Shaping a minibinder against a fungal membrane protein

The target was an integral membrane protein from the fungal family Aspergillaceae, possibly just one domain of it. Its site was a mostly helical surface, rich in aromatic and aliphatic side chains, with a few charged ones.

Target sequence: MTIEPHNLGLNLLRLAPLVLSTASLMCGVDQANALRPFSKSPLAKTGGSVLPHWFSGFFDTTIYAVGLSYPLAFATALLNVGKYVGDLDDTTRYLYWAGAAFSAGHFLYGPVAMKIIARMCDKENPGVQNTQTTHEWLDMNFTRIITVDGPAWIMYFAAVLSAASFP

The starting binder, of 82 residues: LDDIKEEFEDMRDRALDAKDDGDDEEAIRLVFSFQAEYYAEQFEEAREAADDGDDEAIDDIVDDILGFLGDFADLFEDLANN

Computed backbone of the complex, before any changes:
């Protein structure tokens, strides 16, 4: 058994990837909820001139969540297999590694996300092209959730459960 | 690693210039592209360190990531205020 009730610091480290990944996953859900209205009537027709400006403001606040929670989940997962690995068994170590791989994988979607943002937020001829592009963002975001963000969360949840096993 | 710090500073300056010009798209592109490359490299280095059984190299990678996190946060703040 590798989670000790009296070792708060180590227990928090075992939990950190899961907590941070939960925040990251919720951020992905929030992005979908924020943009989905622009893919539907009436904003699909009327929102094209507003969407680029709205997204700029949304990005300015959301970048902190994305820019911090994903790297911190990755870094704390690495601490669990590095300096603070302690006596974690092979299964728990594998789960933190797998979670770290999925967390790092989130950033591989950056270039695709940027190409979609470029078209969605084009200010030169705003209109239905902008709002129609939100479908591409929603598809990319959902794909990112099921291929990396969700699996990362699942690995960290399983790692915590595995670490909580009694000897 | 010193080269990656210079690349960050070049990216930062270009992103701030793009934001000053009103080109939010270019500023975001610069940041996302740099993050994708940086964290992919850190994962590969961590995987190689693990394959070699070098736990101290993994800790050094984490220290590098945490150090860069402050630089990213400062950049995000500057972009948001611009």
């Amino acid at each position: 058994m590798t989670i000790e009730p009296h070792n708060l610091g180590l227990n928090l480290l075992r939990l950190a990837p899961l907590v941070l990944s939960t925040a990251s996953l919720m951020c992905g859900v929030d992005q979908a909820n924020a943009l989905r209205p622009f893919s539907k009537s009436p904003l699909a027709k009327t929102g094209g001139s507003v969407l680029p400006h709205w997204f700029s403001g949304f990005f300015d606040t959301t970048i902190y969540a994305v820019g911090l929670s994903y790297p911190l989940a990755f870094a704390t997962a690495l601490l669990n297999v590095g300096k603070y690995v302690g006596d974690l068994d092979d299964t728990t170590r594998y789960l933190y590694w797998a979670g770290a791989a999925f967390s790092a994988g989130h950033f591989l979607y950056g270039p695709v996300a940027m190409k979609i943002i470029a078209r969605m937020c084009d200010k030169e001829n705003p209109g239905v092209q902008n709002t129609q592009t939100t479908h591409e963002w929603l598809d990319m975001n959902f794909t990112r959730i099921i291929t990396v963000d969700g699996p990362a969360w699942i690995m960290y949840f399983a790692a915590v459960l595995s670490a909580a096993s009694f000897p | 690693l010193d080269d990656i710090k210079e690349e960050f500073e070049d990216m930062r300056d270009r992103a701030l210039d793009a934001k000053d010009d009103g080109d939010d798209e270019e500023a975001i592109r610069l940041v996302f592209s740099f993050q994708a490359e940086y964290y992919a490299e850190q994962f590969e280095e961590a995987r190689e360190a693990a394959d070699d059984g070098d736990d101290e190299a993994i800790d050094d990678i984490v220290d590098d990531i945490l150090g860069f996190l402050g630089d990213f946060a400062d950049l995000f703040e500057d972009l948001a205020n611009n």

All structures and changes in binding here came from computation, with nothing measured. Each step edited the best design so far, the parent sequence, and was compared with it. Edited residues always belong to the binder.

1. The first step combined Q35L in helix 2 with I65S, L66S and F76L in helix 3. The starting binder had no reliable placement, so its contacts were unknown. In this variant, the predicted hold on the target was weaker. Its placement was also uncertain, leaving no contacts to explain why.

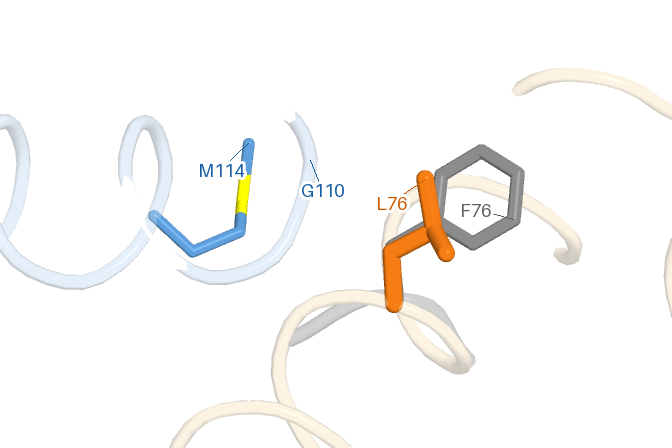
F76L near target G110 and M114, with the old binder laid onto the new pose, the old side chain gray, the new one orange and target residues blue. Dashes in these pictures mark polar contacts in a single prediction; some don't hold up in repeat predictions, and the text doesn't count them.

2. D59E lengthened an acidic side chain in helix 3, again with no known contacts. The change was about neutral for predicted binding. The binder still had no settled position, and the parent sequence stayed.

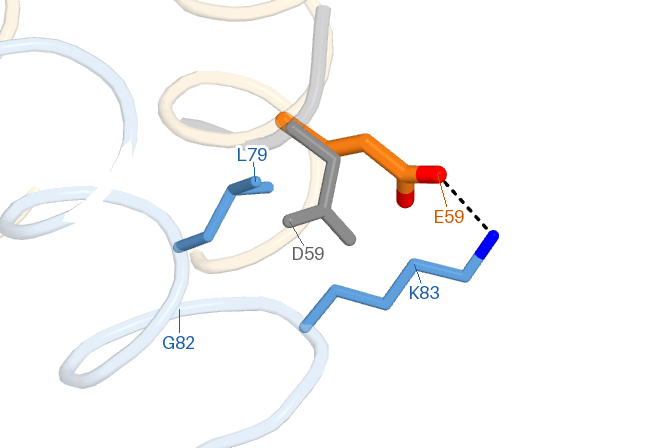
D59E with target L79, G82 and K83.

3. I28M replaced a branched residue in helix 2, whose partners were likewise unknown. What it produced was tighter predicted binding, and it was carried forward. The binder now had a credible pose, with M28 against target F59 and M114. Methionine's longer, flexible chain probably fitted that greasy patch more easily.

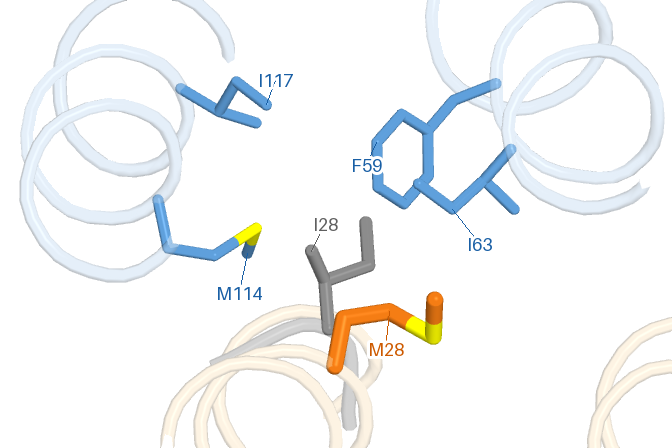
I28M with target F59, I63, M114 and I117.

4. Next came E25Y, F32S, A46V and A80V. On the target, E25 had touched A118; F32 had covered F59, I63, G110 and M114; A46 had met L78 and W97; and A80 had grazed D60. The modelled hold was essentially unchanged, so the edits were dropped. Y25 hydrogen-bonded to the backbone of target P52 and reached F55, C121 and K123, while S32 kept only M114. Gains and losses may have cancelled.

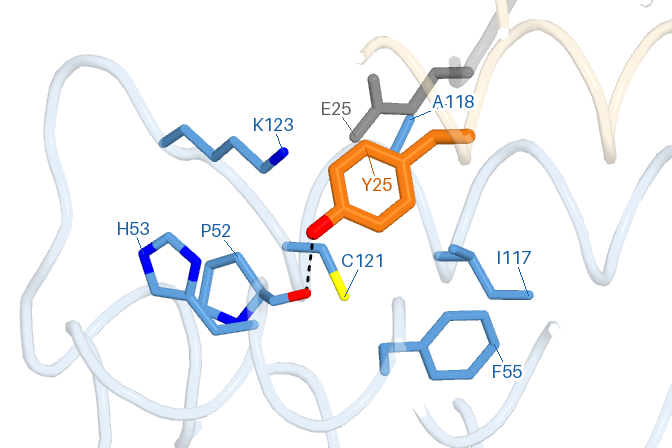
E25Y with target P52, F55, A118, C121 and K123.

5. F76N put a small polar residue in helix 3 where a ring had rested on target I63 and Y64. The change helped predicted binding greatly and joined the parent sequence. N76 only brushed I63, so its own contacts did not explain the gain. The binder may have reseated, since its A36, R47 and D55 now met target L108, W97 and G82, respectively.

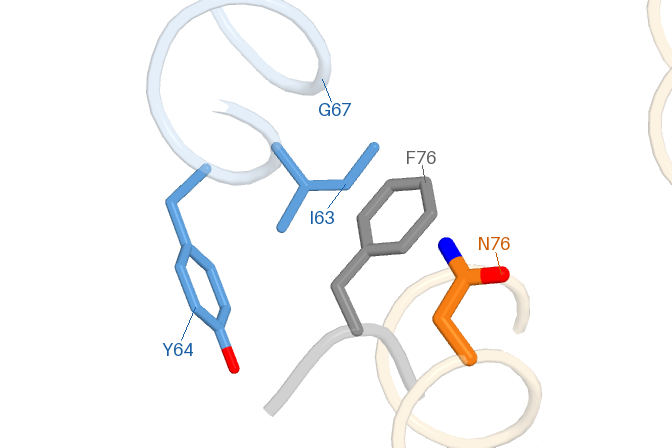
F76N with target I63, Y64 and G67.

6. E25R reversed the charge of a helix 2 residue lying against target A118. The result was weaker predicted binding. R25 still touched A118, so the contacts offered no explanation.

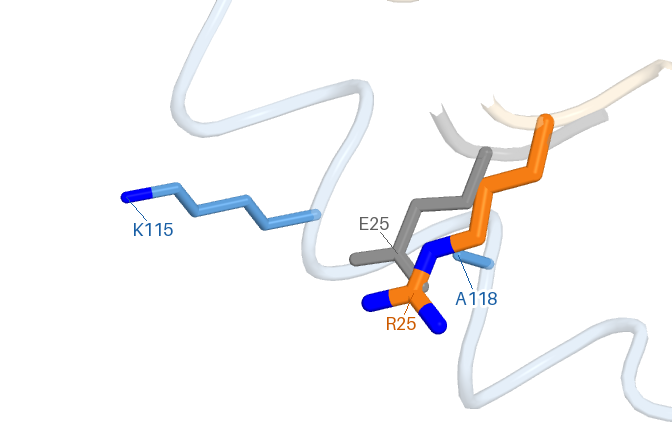
E25R with target K115 and A118.

7. This step joined R12L, F43L, D59F and I65V. R12 had no lasting target contact. F43 had sat among target F74, W97, A100 and A101, D59 against K83, and I65 on F74 and A75. The variant's computed hold was far weaker, and its placement became uncertain. Shrinking two hydrophobic contacts was a plausible cause, though no edit was isolated.

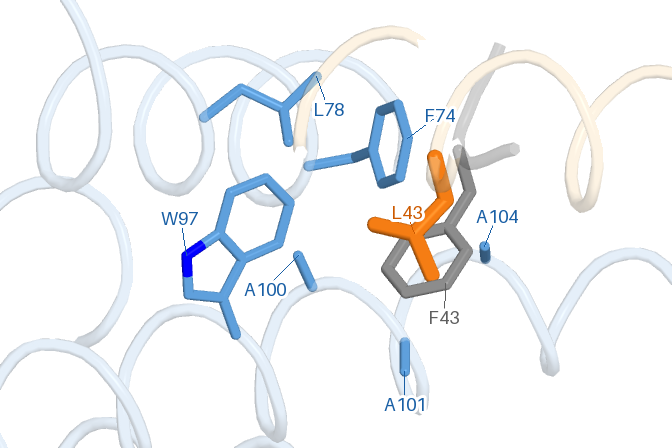
F43L with target F74, W97, A100 and A101.

8. R47A shortened a helix 2 side chain that had lain on target W97. It hurt predicted binding. Alanine hardly reached the ring, suggesting that arginine's length and flat, charged tip suited tryptophan's face.

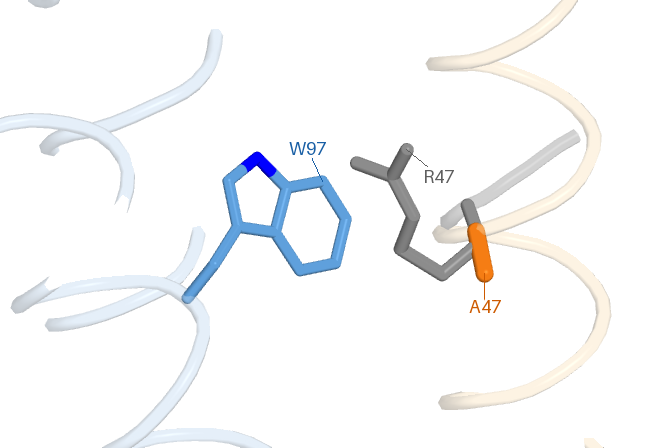
R47A with target W97.

9. S33A, R47K, D59M and L66I came together. S33 and L66 had skimmed target P111 and L72, respectively, while R47 had rested on W97 and D59 on K83. They produced much weaker predicted binding. A33 and I66 made no steady contact and K47 scarcely met W97, although M59 added target L79. Loosening the W97 contact may again have contributed, but four edits shared the result.

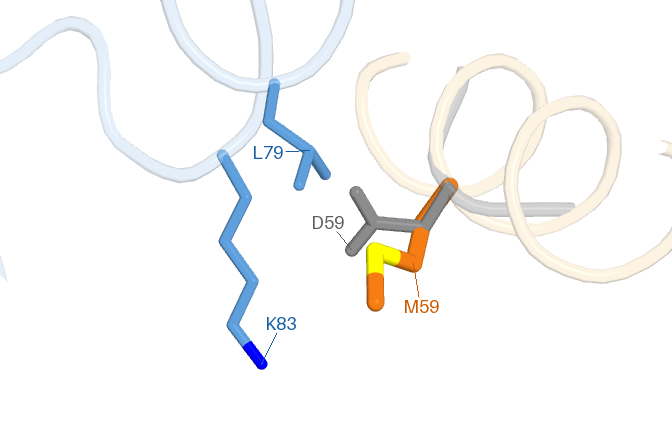
D59M with target L79 and K83.

10. Y39L removed a helix 2 ring that had spanned target P71, F74 and F107. In this variant, the predicted hold was far weaker, and no dependable pose remained. Leucine was hydrophobic too, but probably lacked the reach and flat face to bridge those rings.

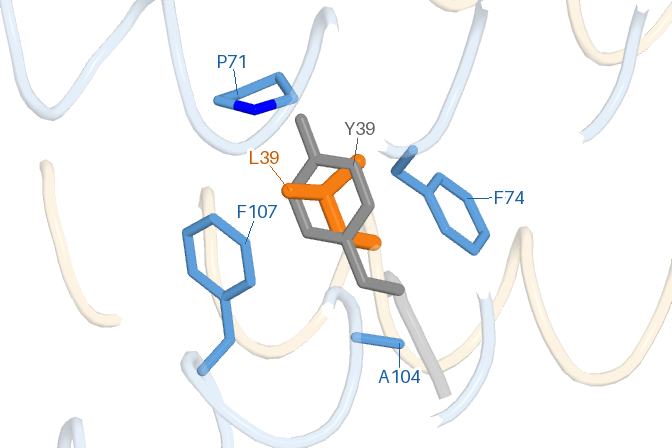
Y39L with target P71, F74 and F107.

11. A50F enlarged a helix 2 residue that had touched target W97. The change badly hurt modelled binding. F50 added target V81 and Y94, but binder F32, A36 and Y39 lost target G110, L108 and F74, respectively. In this parent sequence, the bulk seemed to disturb packing further along the helix.

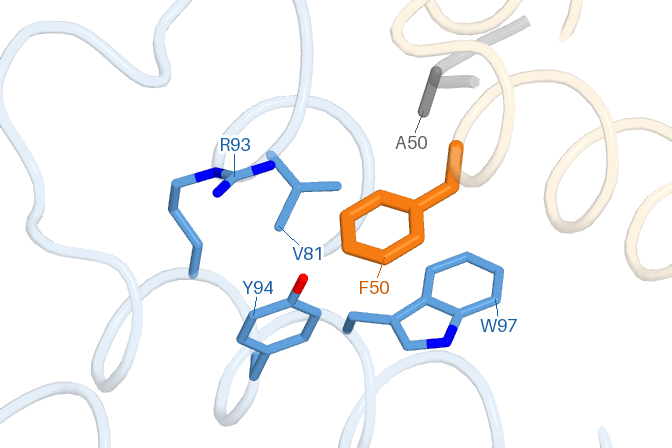
A50F with target V81, R93, Y94 and W97.

12. Y39H tried a smaller, more polar ring against target P71, F74 and F107. What it produced was far weaker predicted binding. H39 kept both phenylalanines but lost P71, and binder V62 lost target A75. Taken with Y39L, this suggested that the position needed both a ring and tyrosine's size.

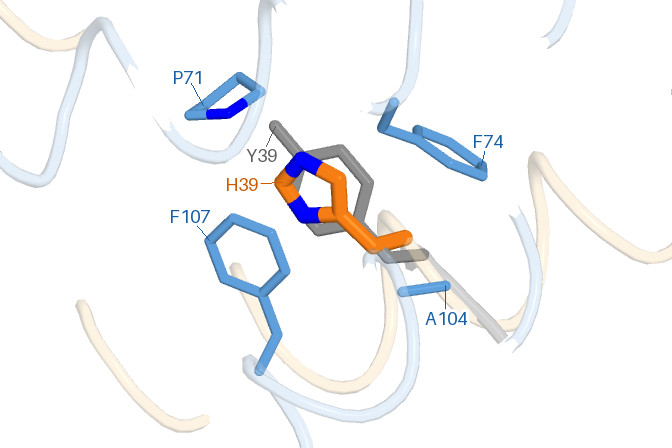
Y39H with target P71, F74 and F107.

13. E25L made the residue beside target A118 hydrophobic. The variant's predicted hold was weaker. L25 moved to target C121, and binder K19 and D24 gained polar bonds to target D60 and S56. However, binder A36, R47 and V62 lost target L108, W97 and A75, respectively, and those losses may have outweighed the gains.

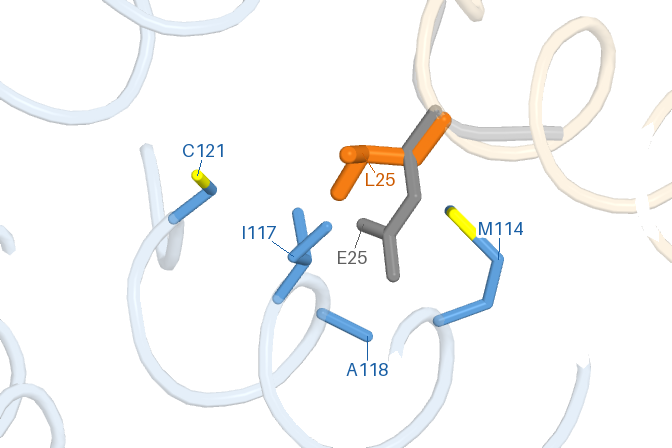
E25L with target M114, I117, A118 and C121, the old binder laid onto the new pose.

14. This step combined A40L, A50F, V62A and N76F. A40 had no steady partner. On the target, A50 had touched W97, V62 had met A75, L78 and L79, and N76 had grazed I63. Together the edits helped predicted binding, and all were kept. L40 reached target F107 and L108, F50 met V81, R93, Y94 and W97, and A62 retained L78 and L79. The restored F76 covered target I63, Y64, G67 and L68, and the polar bonds to D60 and S56 reappeared. Each phenylalanine had been unfavorable earlier, so context evidently mattered. Perhaps the smaller A62 let the helices settle around the larger residues, but no variant tested that alone.

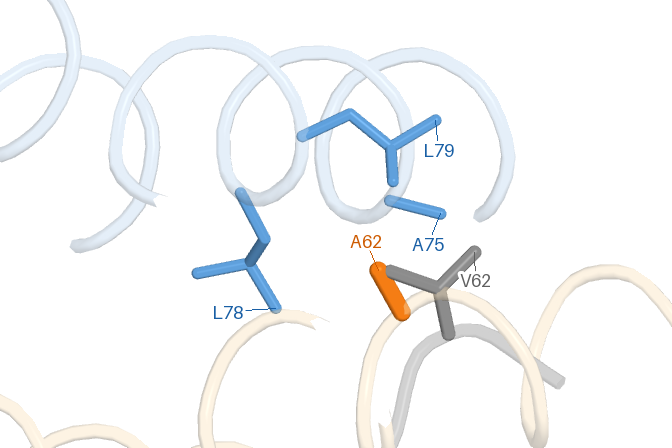
V62A with target A75, L78 and L79.

15. K19D, Q35L, F50A and D59F were made together. K19, in helix 1, had formed a salt bridge with target D60. Q35 and D59 had hydrogen-bonded to the backbones of target G67 and K83, and F50 had contacted V81, R93, Y94 and W97. The result was much weaker predicted binding, without a reliable pose. The edits removed three polar links and a broad aromatic contact, and any of these losses could have contributed.

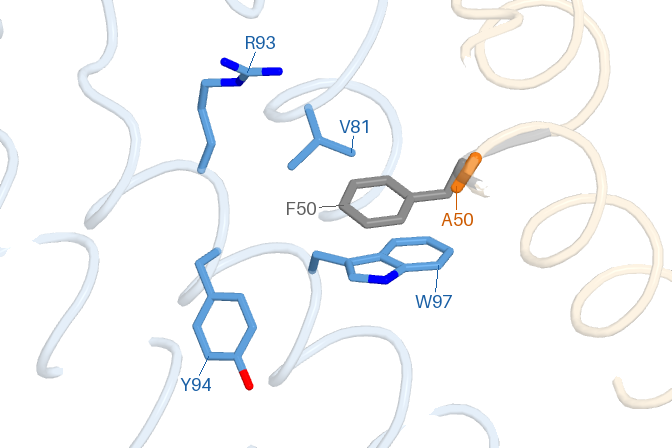
F50A with target V81, R93, Y94 and W97.

The best design came from step 14. It differed from the start by I28M, A40L, A50F and V62A, and was predicted to bind far better, with a confidently modelled interface.

Final sequence: LDDIKEEFEDMRDRALDAKDDGDDEEAMRLVFSFQAEYYLEQFEEAREAFDDGDDEAIDDIADDILGFLGDFADLFEDLANN

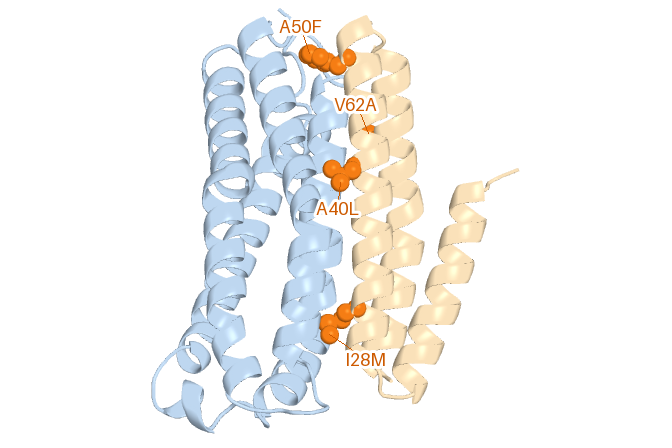
The final complex, with the target pale blue, the binder pale orange and side chains that differ from the start as orange spheres.

So what did this target want? The predictions favored a long hydrophobic face built from binder helices 2 and 3. Single edits supported flexible methionine at 28, near target F59; tyrosine at 39, against target P71 and F107; arginine at 47, on target W97; and glutamate at 25.

Less directly, they favored binder F43 among target F74, W97, A101 and A104, and binder L40, F50 and small A62 as a set, alongside F76. Binder F32, I65 and L69 extended the hydrophobic face. Around it, binder K19 and D55 formed salt bridges with target D60 and R93, while D24, Q35 and D59 supplied hydrogen bonds.

The predictions argued against shrinking binder Y39 or R47, putting arginine or leucine at 25, and stripping several polar links at once. Bulk at 50 and 76 was favored only in the company of other edits, and extra contacts at one residue did not by themselves make a better design.